# Side-chain requirements of a nanobody against a Rhodococcus MarR regulator

The target is a MarR family winged helix-turn-helix transcriptional regulator from Rhodococcus.

Target sequence: MQLLDIHHRLGLEHRTLTRTIDSALRRHGLTHAKFEILDALVSATTAMAIVPLATKLQRHWTTTSSTVERLEAQGLVTRNKNPDNRRQSLVETTARGRAVYSAAQQSLLTLIESP

Starting nanobody, numbered sequentially along the chain: QVQLVQSGGGLVQAGGSLRLSCAASVRLSSILLMGWYRQAPGKQRELVADILNFGNTTYADSGKGRFTISRDNAKNTVYLQMNRLKPEDTAVYYCHAVYRRGGIDEAWGQGTQVTVSS

Predicted complex (target, then binder):
Amino acid sequence: MQLLDIHHRLGLEHRTLTRTIDSALRRHGLTHAKFEILDALVSATTAMAIVPLATKLQRHWTTTSSTVERLEAQGLVTRNKNPDNRRQSLVETTARGRAVYSAAQQSLLTLIESP
Amino acid sequence: QVQLVQSGGGLVQAGGSLRLSCAASVRLSSILLMGWYRQAPGKQRELVADILNFGNTTYADSGKGRFTISRDNAKNTVYLQMNRLKPEDTAVYYCHAVYRRGGIDEAWGQGTQVTVSS
Repeated sequence: MQLLDIHHRLGLEHRTLTRTIDSALRRHGLTHAKFEILDALVSATTAMAIVPLATKLQRHWTTTSSTVERLEAQGLVTRNKNPDNRRQSLVETTARGRAVYSAAQQSLLTLIESP
Repeated sequence: QVQLVQSGGGLVQAGGSLRLSCAASVRLSSILLMGWYRQAPGKQRELVADILNFGNTTYADSGKGRFTISRDNAKNTVYLQMNRLKPEDTAVYYCHAVYRRGGIDEAWGQGTQVTVSS
């Protein structure tokens, strides 16, 4: 009984935290998948092709490509042909994308650092 | 509305160094992104470097390895250290900030001339 009760309470706390994180990201027009891509691009400090980006995030390249398209539609990233390999596109953040990422990161840190 | 006041710049010989400064009218913690753009005659304004509130930096290829962006929160100032300057770096340099004011808004500094002689 006590162990099952503890398991239930941890589950409730996890779902509450997940909901709070999702709400904070949504206020910036982001999903968890979109935030992950922006975070990877900002951390890399260079443009990335879709397959390396998907590999870094441990996701399928089609899912990553789909999310990048949505970010591009929001004006948060751009895609350009790789001048050294015209069969691949390189993804990089826009200034607006970096600003939105900065705002989202600030919101998430505030949640984590609150007593 | 955020105001940005630039200082620094001037004439320097190739191989020299300059540091540009940009002071903001608000605490830097309330600004999402600050950075530097430059515009040479007949060219479009291009990113040189920017820095996010939490310290991540982005550099254009033209200055990578030679230029360093940094911030001093106590002085509400962002700096661009430019080393090993080349004649190709000759341009007007503009400080830029992106901040929240209802939506997302931006501010620009007045510009400062950097001239690198051969």

All structures here are computed, and every effect on binding is a prediction drawn from them rather than a measurement.

## 1. N56I

The starting design serves as the first template. N56I replaces Asn56 in the binder's CDR2, which rests against the target's Val42. The variant is predicted to bind far more loosely than the template. It cannot be placed on the target with confidence, although isoleucine might seem a natural partner for valine. The contacts do not explain the loss.

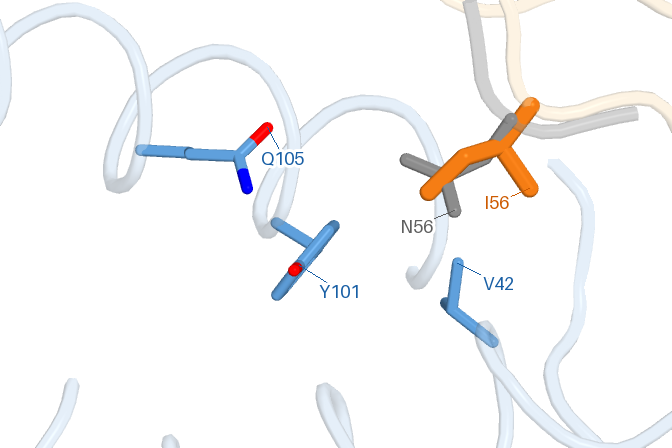
N56I near the target's Val42, Tyr101 and Gln105, with the old side chain in gray, the new one in orange and target residues in blue. The close-ups each come from a single predicted structure, whose polar contacts are dashed; the text counts only contacts that most of the models share.

## 2. L52I

L52I alters Leu52 in CDR2, which touches the target's Val42, Arg98 and Tyr101. If tested, the variant is expected to come out ahead of the template, and it is carried forward. Ile52 keeps Arg98 and Tyr101 but exchanges Val42 for Ser102, while the binder's Leu33 gains the target's Ala95. Branching closer to the backbone may seat the same hydrophobic volume better against this helix.

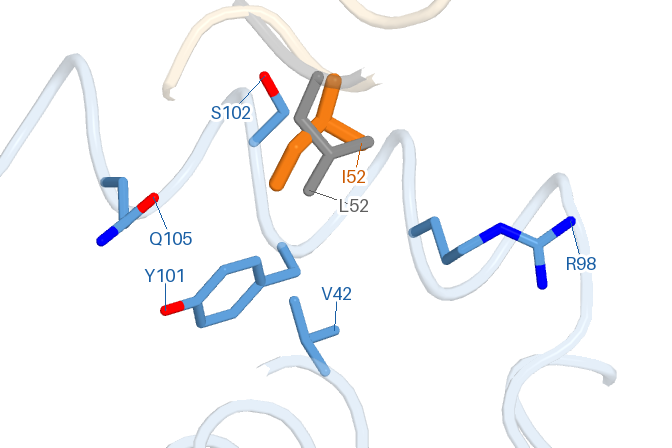
L52I with the target's Val42, Arg98, Tyr101, Ser102 and Gln105.

## 3. F54L

F54L removes the aromatic ring of CDR2 residue Phe54, which lies against the target's Gln105, Gln106 and Leu109. Predicted binding is about the same as the template's, and the mutation is not kept. Leu54 reaches only Gln105, so the other contacts appear to be expendable in this background.

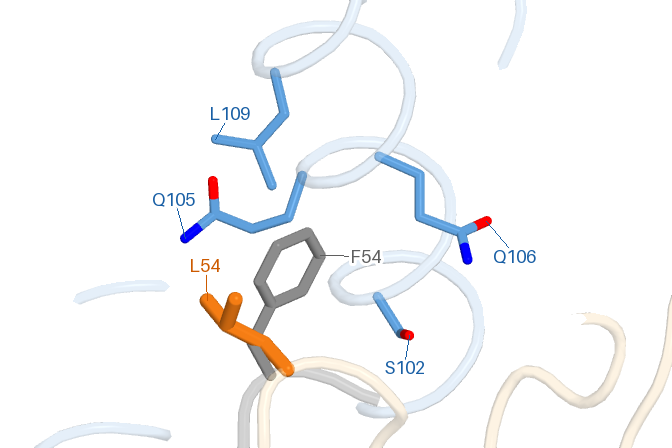
F54L with the target's Ser102, Gln105, Gln106 and Leu109.

## 4. D50Q

Asp50 in the binder's CDR2 forms a salt bridge with the target's Arg98. Introducing D50Q sharply decreases predicted affinity. No reliable bound arrangement emerges. Glutamine is longer and uncharged, and the loss of a negative partner for the arginine is a likely cause.

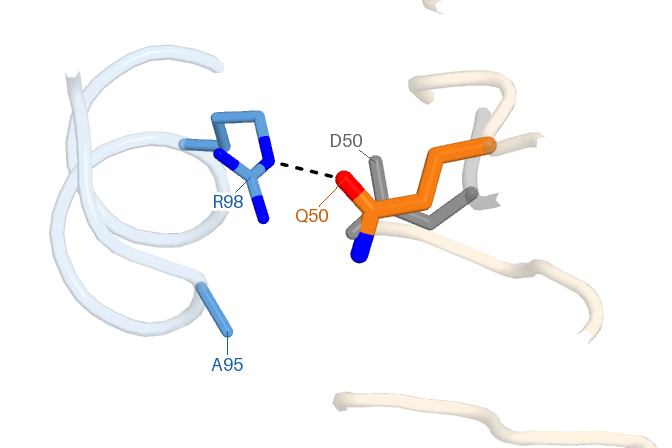
D50Q with the target's Ala95 and Arg98.

## 5. F54V

F54V puts a small, branched residue in place of the binder's Phe54, which contacts the target's Gln105, Gln106 and Leu109. This variant is modelled as a far weaker binder than the template. Its position on the target is uncertain. Since leucine is tolerated in the same background, valine may be too short to preserve even the contact with Gln105.

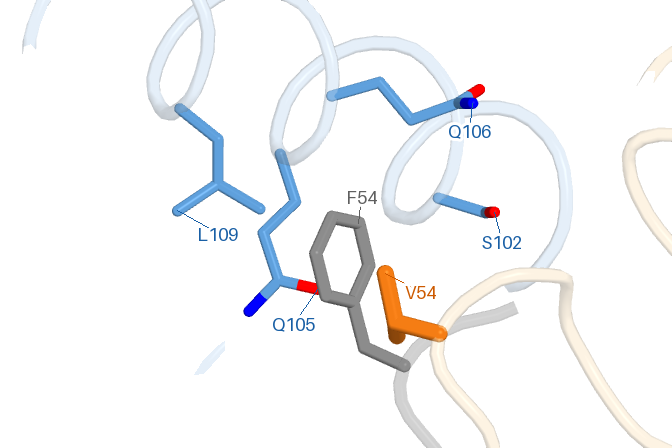
F54V with the target's Ser102, Gln105, Gln106 and Leu109.

## 6. T58Y

T58Y enlarges Thr58 in CDR2, which in the template touches and hydrogen-bonds to the target's Arg98. The binder is now predicted to engage the target more readily, and this variant becomes the template. Tyr58 gives up that hydrogen bond but stays against Arg98, and it extends to touch and hydrogen-bond to Glu92 on a target strand. Contact with the target's Ala99 also passes from the binder's Leu32 to Leu33. Tyrosine probably suits the site because its ring can lie along the arginine while its hydroxyl reaches the carboxylate.

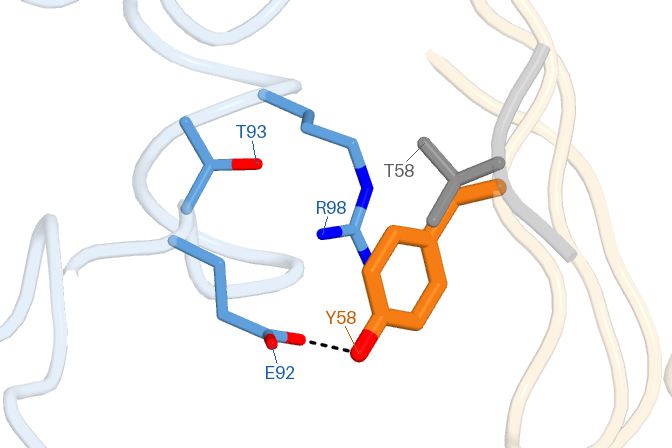
T58Y with the target's Glu92, Thr93 and Arg98.

## 7. F54L

F54L is now made in the template carrying Tyr58, where Phe54 touches the target's Ser102 as well as Gln105, Gln106 and Leu109. The prediction is looser binding, and phenylalanine stays. Leu54 again retains only Gln105. The reduced coverage of the helix may matter here, although a similar reduction has no evident cost in trial 3.

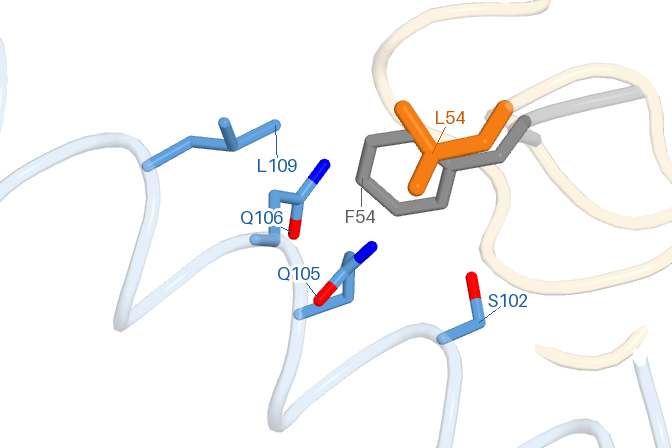
F54L in the Tyr58 background, with the target's Ser102, Gln105, Gln106 and Leu109.

## 8. D50T

D50T substitutes a short, hydroxyl-bearing residue for the binder's Asp50, the salt-bridge partner of the target's Arg98. The variant is expected to fall far behind the template. Thr50 still hydrogen-bonds to Arg98, which suggests that a neutral polar contact cannot stand in for the charge pair.

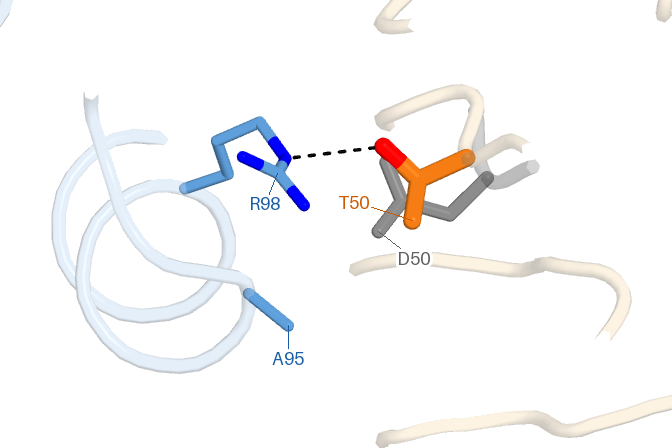
D50T with the target's Ala95 and Arg98.

## 9. L33F

L33F enlarges Leu33 in CDR1, which sits against the target's Ala95, Arg98 and Ala99. By prediction, the variant binds far more loosely than the template. The model finds no convincing way to dock it. The small alanines probably let the helix approach closely, leaving too little room for a rigid ring.

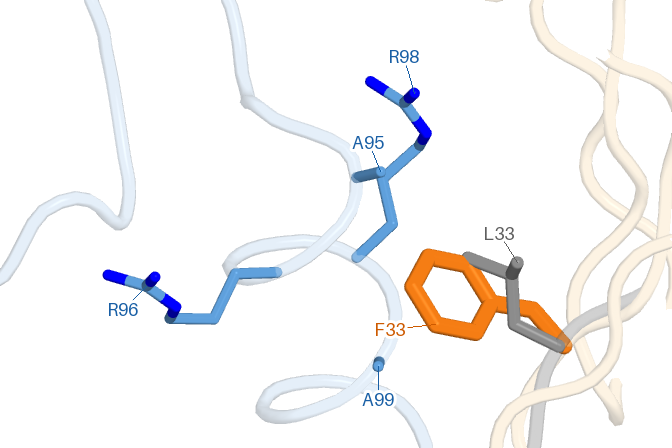
L33F laid onto the earlier design's pose, with the target's Ala95, Arg96, Arg98 and Ala99.

## 10. D50N

D50N converts the binder's Asp50, still paired with the target's Arg98, into its amide. The change greatly lowers computed affinity. Asn50 forms a hydrogen bond to Arg98 in place of the salt bridge. Because asparagine nearly matches aspartate in shape, this is the clearest indication that the negative charge is what glutamine, threonine and asparagine all lack.

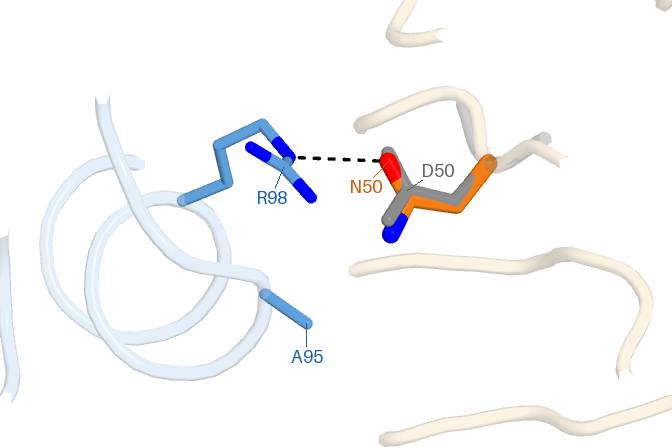
D50N with the target's Ala95 and Arg98.

## 11. Y58M

Y58M replaces the binder's Tyr58, which lies against the target's Glu92 and Arg98 and hydrogen-bonds to the glutamate. The result is a much weaker predicted binder than the template. Met58 touches both residues but makes no hydrogen bond, so reach alone seems insufficient. Threonine and tyrosine each offer a hydrogen bond at this polar site, although the loss of the ring may also contribute.

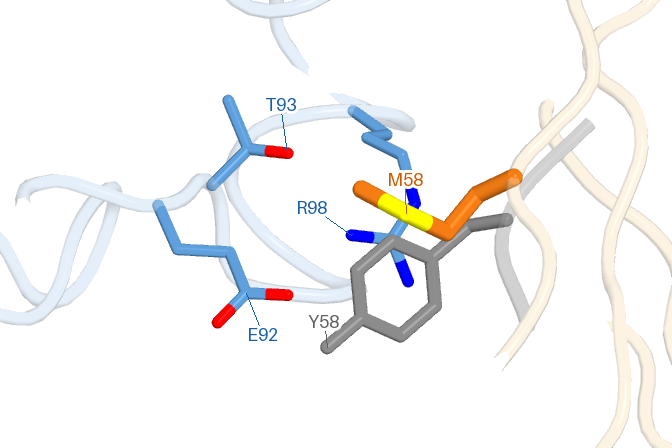
Y58M with the target's Glu92, Thr93 and Arg98.

## 12. I52Y

I52Y places a large aromatic residue at the binder's Ile52, which contacts the target's Arg98, Tyr101 and Ser102. The binder is now expected to associate far less readily. No well-defined complex is obtained. A site that accepts leucine and favors isoleucine is plausibly too confined for tyrosine.

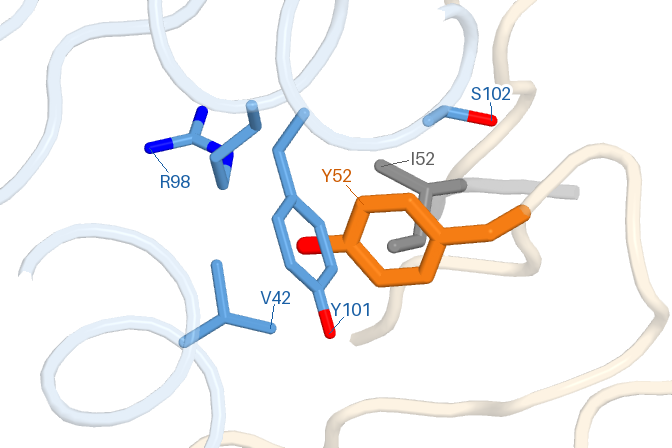
I52Y with the target's Val42, Arg98, Tyr101 and Ser102.

## 13. V98M

V98M lengthens the binder's Val98 in CDR3, which touches only the target's Ala99. The variant is predicted to bind more tightly and is adopted as the template. Met98 keeps Ala99 and adds the target's Ala95 and Arg96. Elsewhere, contact with Ala99 returns from the binder's Leu33 to Leu32, and its Ile104 gains the target's Val100. The flexible methionine probably follows a stretch of helix surface that valine cannot reach.

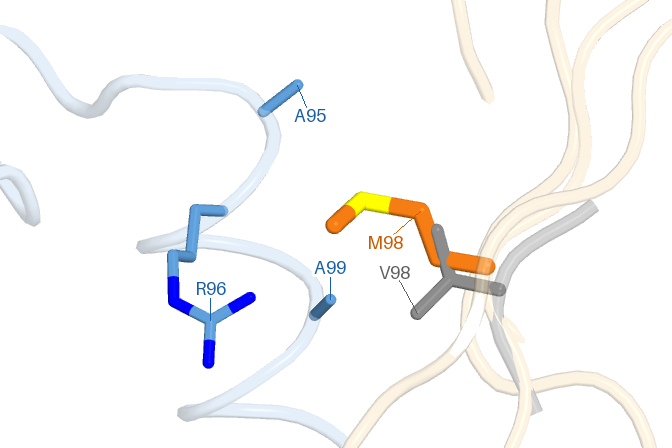
V98M with the target's Ala95, Arg96 and Ala99.

## 14. F54L

F54L is made in the template carrying Met98, where Phe54 touches the target's Ser102, Gln105, Gln106 and Leu109. The variant is expected to come out about level with the template, which remains unchanged. Leu54 holds only Gln105. The same contacts are lost as in trial 7, so they do not explain the different outcome.

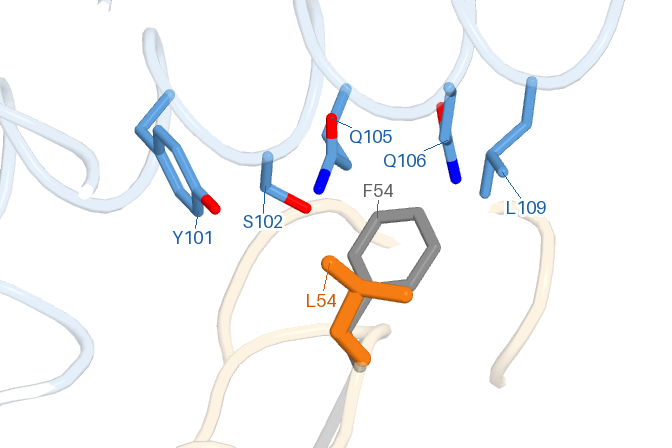
F54L in the Met98 background, with the target's Tyr101, Ser102, Gln105, Gln106 and Leu109.

## 15. S29R

S29R introduces a long, positive side chain at Ser29 in CDR1, which in this template only grazes the target's Gln106. Predicted binding is essentially indistinguishable from the template's, and serine is retained. Arg29 makes equally marginal contact with Gln106, probably because this position lies at the solvent-exposed rim of the interface.

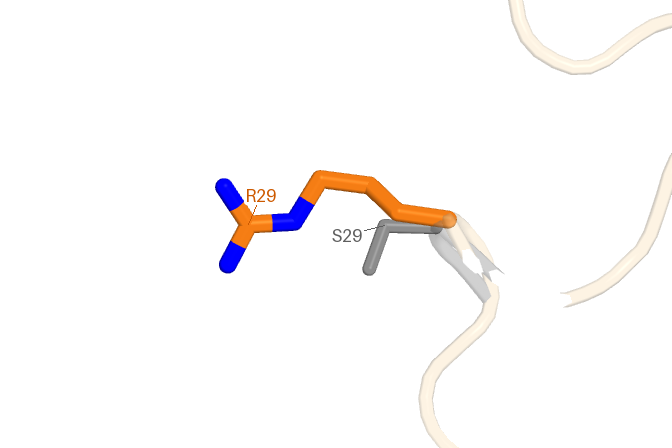
S29R, with no target residue close enough to be drawn.

## 16. N56D

N56D places a negative charge on the binder's Asn56, beside the target's Val42. The mutation markedly decreases predicted affinity and is discarded. The variant has no dependable binding orientation. A carboxylate may be costly to desolvate next to valine, but hydrophobic isoleucine also fares poorly. The position may therefore depend on the neutral amide, perhaps for the shape of the loop, in a way the contacts do not reveal.

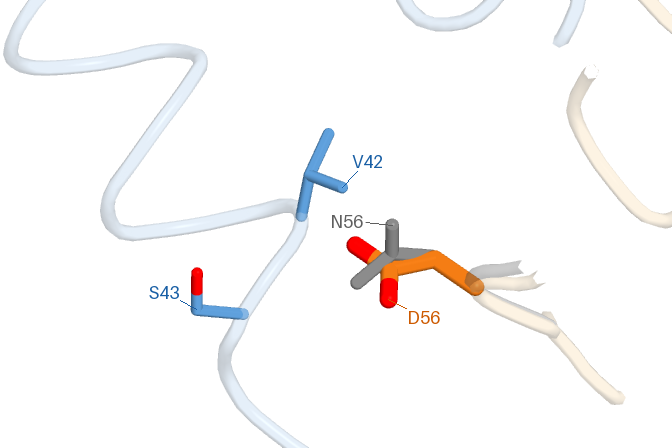
N56D laid onto the earlier design's pose, with the target's Val42 and Ser43.

## The final design and what the target favors

The best design combines L52I, T58Y and V98M. It is predicted to bind far better than the starting nanobody, with moderate confidence in the modelled interface.

Final sequence: QVQLVQSGGGLVQAGGSLRLSCAASVRLSSILLMGWYRQAPGKQRELVADIINFGNTYYADSGKGRFTISRDNAKNTVYLQMNRLKPEDTAVYYCHAMYRRGGIDEAWGQGTQVTVSS

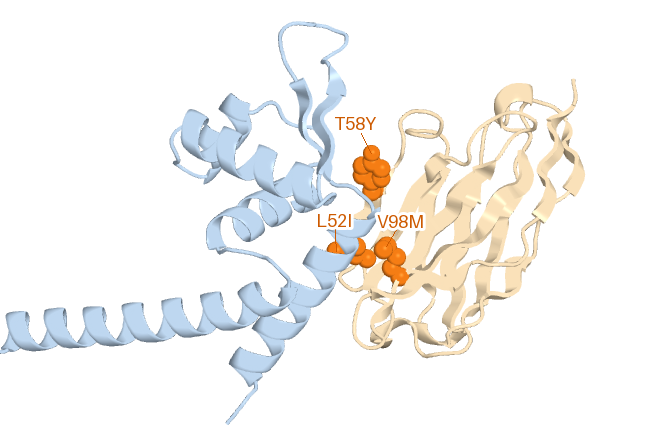
The whole final complex, with the target in pale blue, the binder in pale orange and the side chains that differ from the start as orange spheres.

The modelled interface follows the target's helical surface from Ala95 to Leu109 and centers on Arg98. The predictions favor a negative charge facing this arginine, supplied by the binder's Asp50, with Tyr58 lying alongside and hydrogen-bonding to the target's Glu92.

Along the helix, they favor hydrophobic binder residues of well-matched size: Leu33 against Ala95 and Arg98, Ile52 against Arg98 and Tyr101, and Met98 across Ala95, Arg96 and Ala99. At binder position 54, phenylalanine is the safer choice, since leucine at best matches it. Asn56 is best retained beside the target's Val42, while position 29 accepts serine or arginine. The binder's Leu32 and Ile104 also contact the helix, and its Arg100 hydrogen-bonds to the target's His28, but their preferences are untested.

The predictions argue against neutral residues at binder position 50, aromatic bulk at 33 or 52, a side chain as short as valine at 54, isoleucine or aspartate at 56, and methionine in place of the hydrogen-bonding tyrosine at 58.